# Fitting a minibinder to a ribosomal protein acetyltransferase

Our starting design is a 67-residue minibinder with four helices. Its target is the [ribosomal protein bS18]-alanine N-acetyltransferase from Bacillota. All structures and outcomes here are computed predictions, and real binding may differ.

Target sequence: MTNDKENLTLRACSINNLSHLLRIENRCFDNPWTINMLVSEILNQDTHFLCLCKDDEMVGYISLWLVLDNANINNLAIDKPFQNSGYGSYLLNKSIEALKTKNIKEVTLEVRQSNEAALKLYKANGFDIIGVRKDYYIKPTEHAYIMSKRI

Starting binder: SAVEARLRELGVEDPDRPTPRELNALFRRIALERGGADKEVAREMMRAKLFEGREARIAILERVAAQ

Helices 2 and 3 of the binder make most of the contacts, lying over the target's strands around Trp65 and reaching its Glu25, Glu41 and Glu110. Helix 1 rests by target Met37, while the following loop and helix 4 meet the target loop from Tyr136 to Lys139.

Each round applies the binder substitutions in its heading to the running best, which changes only where noted.

## 1. Arg43Leu + Glu52Ala

In helix 3, Arg43 rests on target Leu68, and Glu52 grazes target Arg133. Should this pair of substitutions be avoided?

Not necessarily; predicted binding is about the same, and the starting design stays. Leu43 reaches target Val67, Leu68 and Asn70, while Ala52 remains peripheral. Neither original charge appears essential.

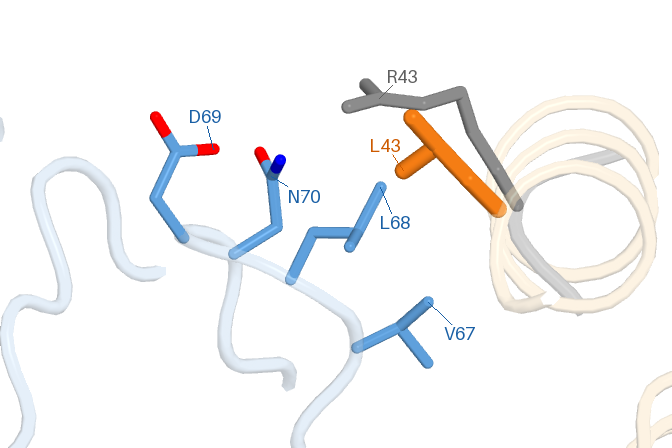
Arg43Leu beside target Val67, Leu68 and Asn70, with the old side chain gray, the new one orange and target residues blue. Throughout, dashed lines are the polar contacts of just the one model drawn; the text goes by what most predictions agree on, which may be fewer bonds.

## 2. Arg28His + Arg29Met

In helix 2, Arg28 lies across target Trp65, forms a salt bridge with Glu41 and hydrogen-bonds to Asn74. Its neighbor Arg29 brushes target Ser40. Would you keep this variant or drop it?

Drop it; the prediction is far worse, with no reliable pose. Histidine may cover Arg28's broad patch poorly, though Met29 could share the blame.

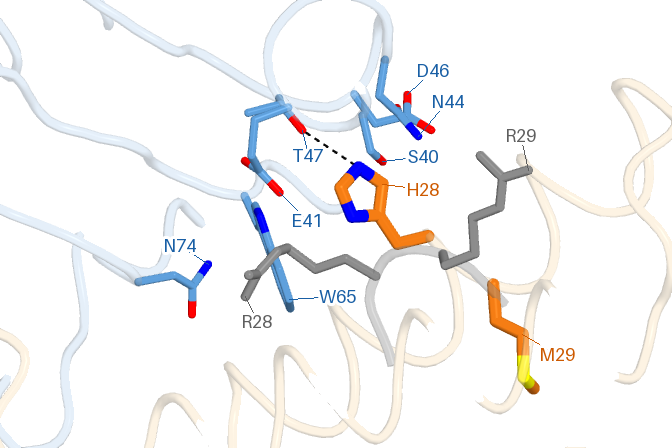
Arg28His + Arg29Met near target Ser40, Glu41, Trp65 and Asn74.

## 3. Thr19Val + Pro20Ile

Loop residue Thr19 hydrogen-bonds to target Asn31, and Pro20, opening helix 2, sits against target Tyr136 and Tyr137. Do these substitutions compromise recognition?

Yes, predicted recognition suffers badly, and the binder cannot be placed with confidence. Valine lacks threonine's hydroxyl, and isoleucine adds bulk where the helix begins. Either might matter.

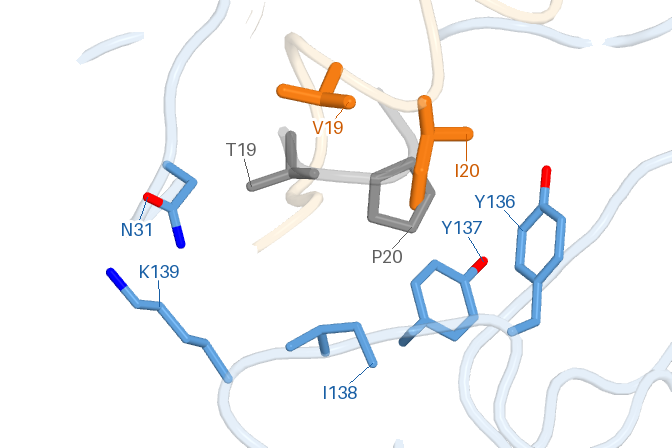
Thr19Val + Pro20Ile with target Asn31, Tyr136 and Tyr137.

## 4. Gly11Gln + Asp14Tyr + Phe27Ile + Glu40Tyr

Loop residue Asp14 pairs with target Lys139. Gly11 skims target Thr34 and Asn36, Glu40 skims Leu68, and Phe27 has no lasting contact. How would you characterize the impact on the bound state?

The modelled complex is greatly destabilized, leaving no dependable pose. The missing salt bridge may contribute, as may losing a flexible loop glycine.

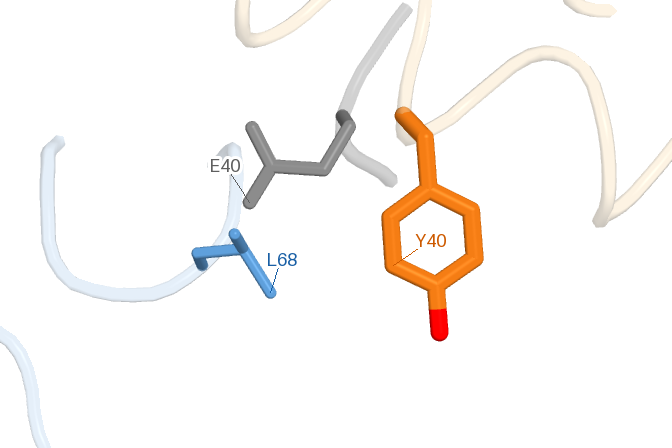
Glu40Tyr beside target Leu68.

## 5. Pro20Leu + Asn24Arg + Glu40Met + Leu50Lys

Pro20 and Asn24 both meet target Tyr136, and Glu40 grazes Leu68. In helix 3, Leu50 packs against target Thr108 and Glu110. What would you expect these substitutions to do to binding strength?

Weaken it greatly, the prediction says. Yet Arg24 and Lys50 form salt bridges with target Glu110 and Glu106, respectively, and Leu20 keeps proline's contacts, while Met40 has no steady partner. The new charges may cost more to bury than their pairing repays.

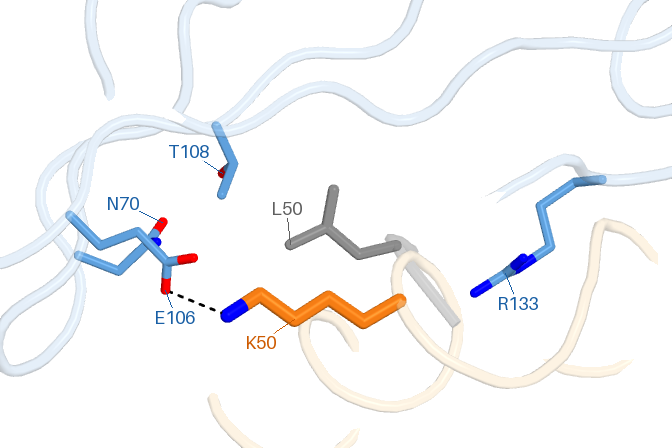
Leu50Lys near target Glu106, Thr108 and Arg133, with the old binder laid onto the new pose.

## 6. Leu10Val + Val12Ile + Arg21Gly + Leu32Gly

In helix 2, Arg21 pairs with target Glu25 and lies against Phe29 and Trp33. Binder Leu10 and, lightly, Val12 touch target Met37, while Leu32 meets target Asn44 and Gln45. Does this set improve or worsen binding?

It worsens predicted binding sharply, and no convincing pose emerges. The glycines are plausible culprits, since they remove side-chain contacts and tend to loosen helices.

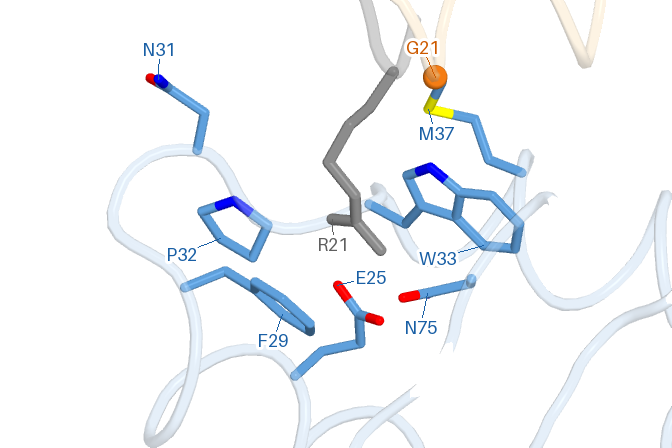
Arg21Gly facing target Glu25, Phe29, Trp33 and Asn75.

## 7. Glu22Tyr + Asn24Leu + Lys39Asn + Ala42Val

In helix 2, Glu22 and Asn24 hydrogen-bond to target Asn31 and Tyr136. In helix 3, Lys39 pairs with target Asp46, and Ala42 touches Val67. Is this a combination to avoid?

Yes, expected binding drops steeply, and the placement becomes uncertain. Several polar links are disturbed at once, so no single cause stands out.

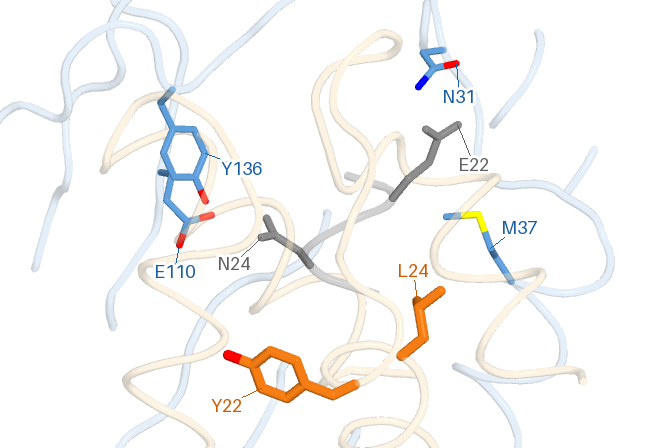
Glu22Tyr + Asn24Leu near target Asn31, Met37 and Tyr136, with the variant laid onto the earlier design's pose.

## 8. Pro18Val + Lys49Arg

Loop residue Pro18 brushes target Ile138. In helix 3, Lys49 lies on target Trp65, hydrogen-bonds to Asn72 and pairs with Glu110. Keep this variant or drop it?

Drop it; predicted binding suffers. Val18 stays peripheral. Arg49 retains both polar links but leaves Trp65, and the salt bridges to target Lys139 and Asp46 disappear. Arginine's broader tip may fit less well despite carrying the same charge.

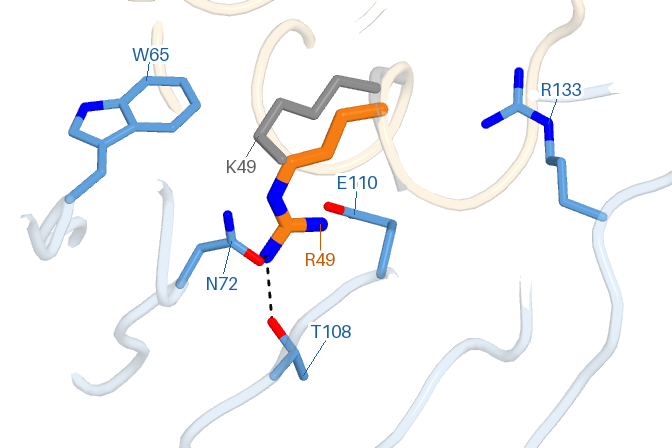
Lys49Arg among target Trp65, Asn72 and Glu110.

## 9. Arg17Asp + Ala25Arg

Loop residue Arg17 packs against target Lys139 and hydrogen-bonds to it through the backbone, despite their like charges. Ala25 grazes target Met37 and Glu41. Is recognition compromised by this pair?

Yes, severely, in the model. Asp17 gains a salt bridge to Lys139, but binder Asp14 loses its own. Arg25 presses on Met37, and helix 1 loses its backbone bonds to target Thr34 and Asn36. The charge reversal seems merely to relocate a bridge, while Arg25 may crowd helix 1.

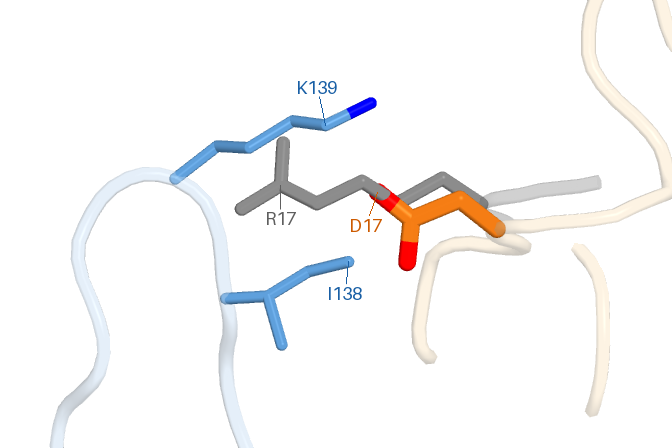
Arg17Asp beside target Ile138 and Lys139.

## 10. Leu10Met + Val12Leu + Glu22Lys + Arg29Met

Leu10 and Glu22 both lean on target Met37, with Glu22 also bonding to Asn31. Val12 and Arg29 skim target Thr34 and Ser40, respectively. What happens to the bound state?

It is predicted to be less stable. Met10 and Lys22 preserve the old contacts, Lys22 adds a bond to target Pro32's backbone, and Leu12 and Met29 remain marginal. Some packing against target Lys139 and Glu41 is lost, but the contacts offer no clear explanation.

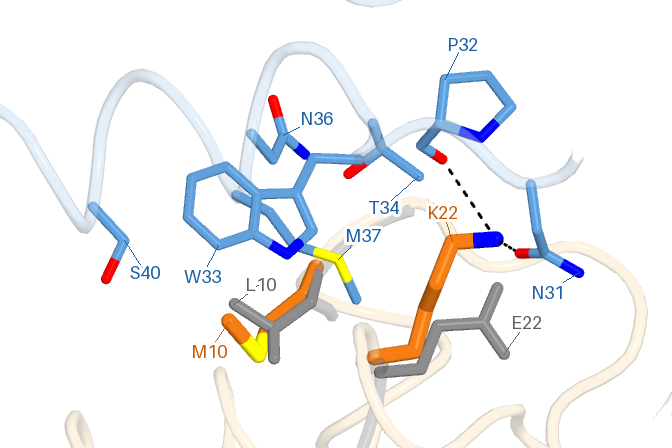
Leu10Met + Glu22Lys around target Asn31, Pro32, Thr34 and Met37.

## 11. Pro18Thr + Thr19Trp + Met46Leu + Phe51Glu

In helix 3, Met46 covers target Trp65, Val67 and Asn72. Thr19 bonds to target Asn31, while Pro18 and Phe51 lightly touch target Ile138 and Arg133. What should this do to binding strength?

Probably weaken it a great deal, as the model finds no trustworthy pose. Tryptophan may overfill the loop site, or branched leucine may fit the strand surface poorly.

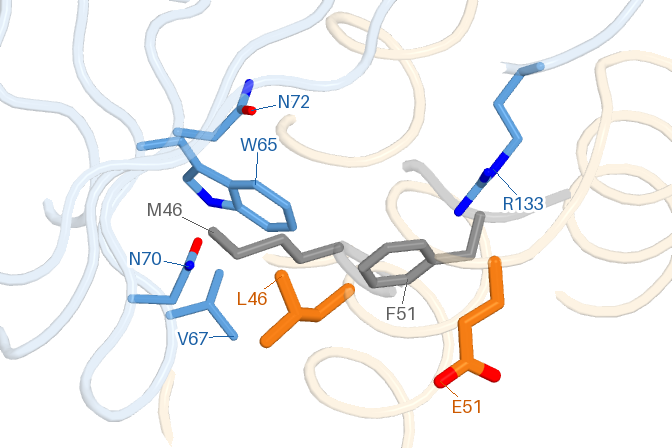
Met46Leu + Phe51Glu with target Trp65, Val67, Asn72 and Arg133.

## 12. Asp14Asn + Thr19Phe + Arg29Tyr + Lys49Thr

Asp14 and Lys49 form salt bridges with target Lys139 and Glu110. Thr19 bonds to target Asn31, and Arg29 brushes Ser40. Does binding get better or worse?

Much worse, by prediction, with no settled placement. Neutral replacements cannot form those bridges, which may explain it, although this is also another poor result with Thr19 replaced.

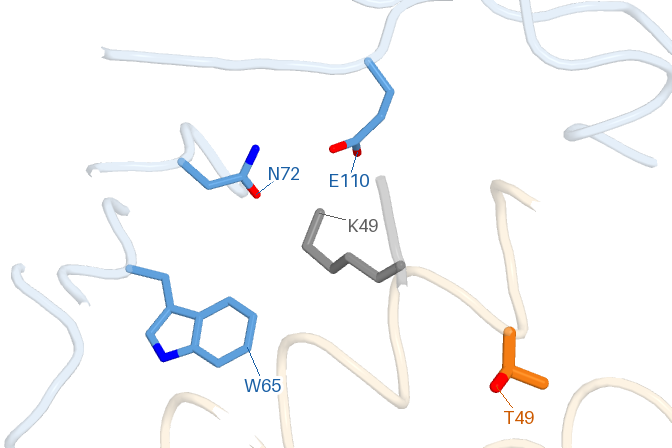
Lys49Thr near target Trp65, Asn72 and Glu110, with the variant laid onto the earlier design's pose.

## 13. Met46Phe + Arg57Leu

Met46 lies over target Trp65, Val67 and Asn72, while Arg57 in helix 4 rests on target Tyr136. Should these substitutions be avoided?

No, they boost predicted binding, and this variant becomes the running best. Both new side chains keep the same partners, and binder Thr19 and Ala25 gain packing on target Ile138 and Trp33. A flat ring may suit the Trp65 patch, and leucine may suit the tyrosine, but their contributions cannot be separated.

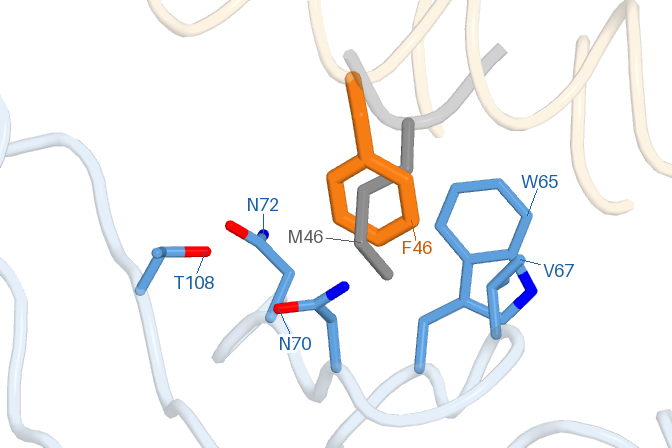
Met46Phe against target Trp65, Val67 and Asn72.

## 14. Glu9Gln + Leu10Ala + Phe51Gln + Leu57Ala

Leu10 touches target Thr34 and Met37, and Leu57 rests on Tyr136. Glu9 and Phe51 graze target Asn36 and Arg133. Would you keep this version?

No; expected binding declines. Ala10 keeps its contacts and both glutamines stay peripheral, but Ala57 no longer reaches Tyr136. The smaller side chains may leave the interface less well filled.

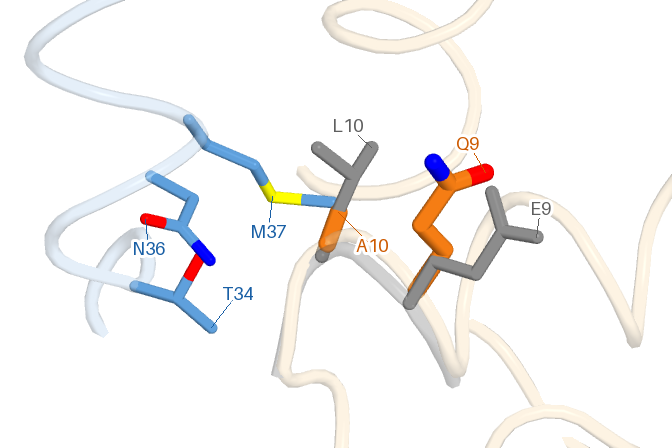
Glu9Gln + Leu10Ala beside target Thr34, Asn36 and Met37.

## 15. Pro20Val + Ala42Gln

Pro20 sits against target Tyr136 and Tyr137, while Ala42 in helix 3 touches target Trp65 and Val67. Does this pair compromise recognition?

Yes, modelled recognition worsens. Val20 keeps both tyrosines, whereas Gln42 gives up Trp65 and hydrogen-bonds to target Asp46. The longer, polar glutamine may suit this nonpolar spot poorly.

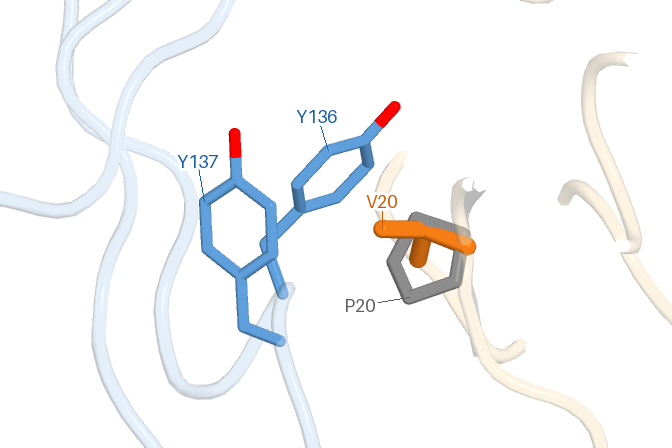
Pro20Val against target Tyr136 and Tyr137.

## 16. Arg29His + Leu32Phe + Ala37Thr + Arg54Phe

Arg29 now bonds to target Ser40, and Leu32 touches Ser40 and Leu43. Loop residue Ala37 skims target Asp46 and Trp65, while Arg54 rests on Ile138. How does the bound state respond?

Its predicted stability barely changes, so the running best stands. His29 keeps the serine bond, Thr37 bonds to Asp46, and Phe32 and Phe54 reach target Asn44 and Tyr136. Lost packing on target Trp33, Glu41 and Lys139 may offset those gains.

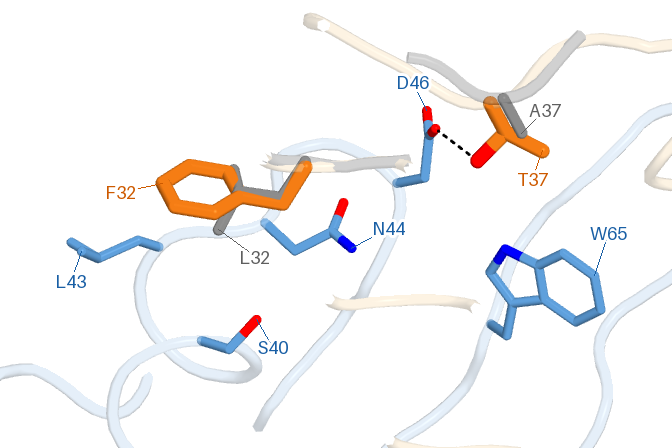
Leu32Phe + Ala37Thr near target Leu43, Asn44, Asp46 and Trp65.

## 17. Pro20Val + Arg21Lys + Arg28Phe + Ala31Ser

All four sit in helix 2. Pro20 touches target Tyr136 and Tyr137, Arg21 pairs with target Glu25, and Arg28 pairs with Glu41 across Trp65. Ala31 has no steady partner. What would you expect for binding strength?

The prediction is stronger binding, making this the running best. Lys21 keeps the Glu25 bridge, and Phe28 spreads over target Ser40, Glu41, Asn44 and Trp65. Val20 retains Tyr136, and Ser31 grazes Asn44. Broad packing may compensate for Arg28's polar links, but no substitution can claim the gain alone.

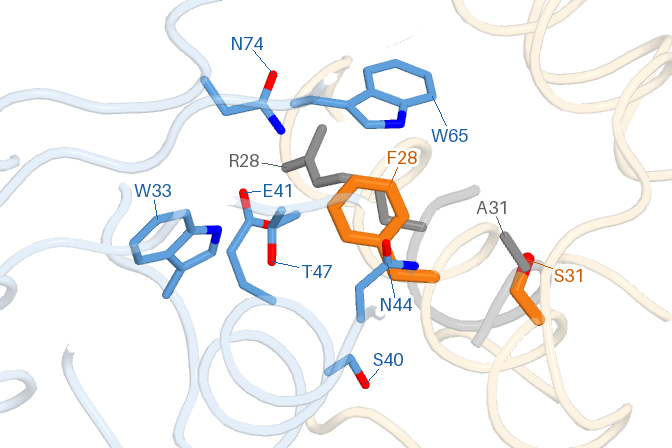
Arg28Phe + Ala31Ser near target Ser40, Glu41, Asn44 and Trp65.

## 18. Val20Pro + Phe28Arg

Val20 touches target Tyr136, and Phe28 covers the patch around target Glu41 and Trp65. Does restoring the original residues improve or worsen binding?

Neither; the prediction is about level, and Val20 and Phe28 stay. Pro20 regains target Tyr137, and Arg28 recovers its links to Glu41 and Asn74. Since this variant still carries Lys21 and Ser31, one or both may underlie the previous gain.

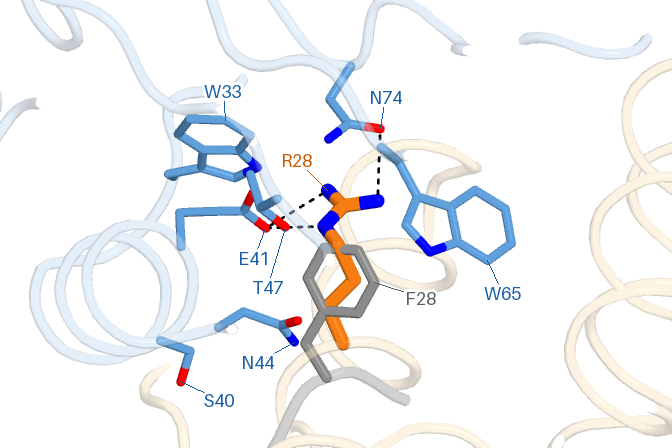
Phe28Arg among target Glu41, Asn44, Trp65 and Asn74.

## 19. Leu50Glu + Glu52Gln

Leu50 packs against target Thr108 and Ile146, and Glu52 brushes target Arg133. Should this pair be avoided?

Yes, predicted binding falls sharply. Glu50 keeps Thr108 but loses Ile146, and Gln52 has no lasting contact. Position 52 tolerated alanine earlier, so the likelier cause is placing an acid on a partly nonpolar patch near target Glu110.

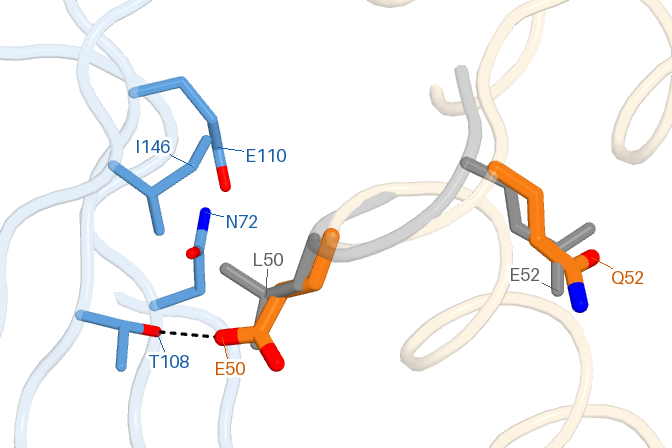
Leu50Glu + Glu52Gln near target Thr108, Glu110 and Ile146.

## What this target wants

The best design overall comes from round 17 and carries Pro20Val + Arg21Lys + Arg28Phe + Ala31Ser + Met46Phe + Arg57Leu. It is predicted to bind better than the start, with a confidently modelled interface.

Final binder: SAVEARLRELGVEDPDRPTVKELNALFFRISLERGGADKEVAREMFRAKLFEGREALIAILERVAAQ

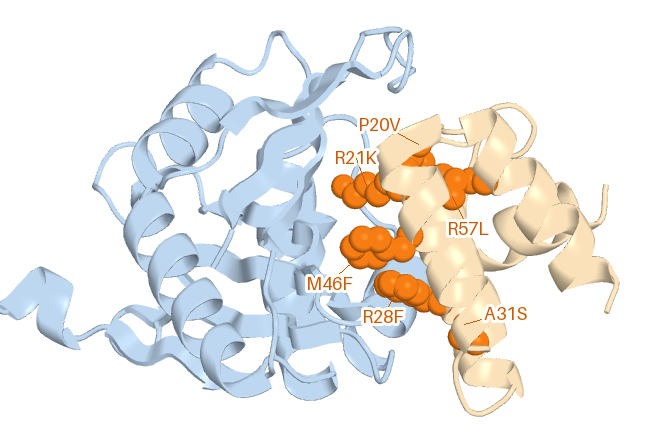
The final complex, with the target pale blue, the binder pale orange and side chains that differ from the start as orange spheres.

The predictions favor broad coverage of the strand surface around target Trp65. On the binder, that means phenylalanine at 46, phenylalanine or arginine at 28, and nonpolar leucine at 50, against target Thr108 and Ile146. Around this core they favor Lys21 facing target Glu25, Lys49 facing Glu110, and Asp14 and Arg17 beside Lys139. Small residues at binder positions 19 and 42, and proline or valine at 20, also appear suitable.

Variants with a charge at 50, glycines in helix 2, or a replacement for Thr19 or Lys49 all fare worse in the model, though always alongside other substitutions. Extra salt bridges and hydrogen bonds do not reliably improve the prediction, so the safer course is to preserve the existing packing and the charge pairs around it.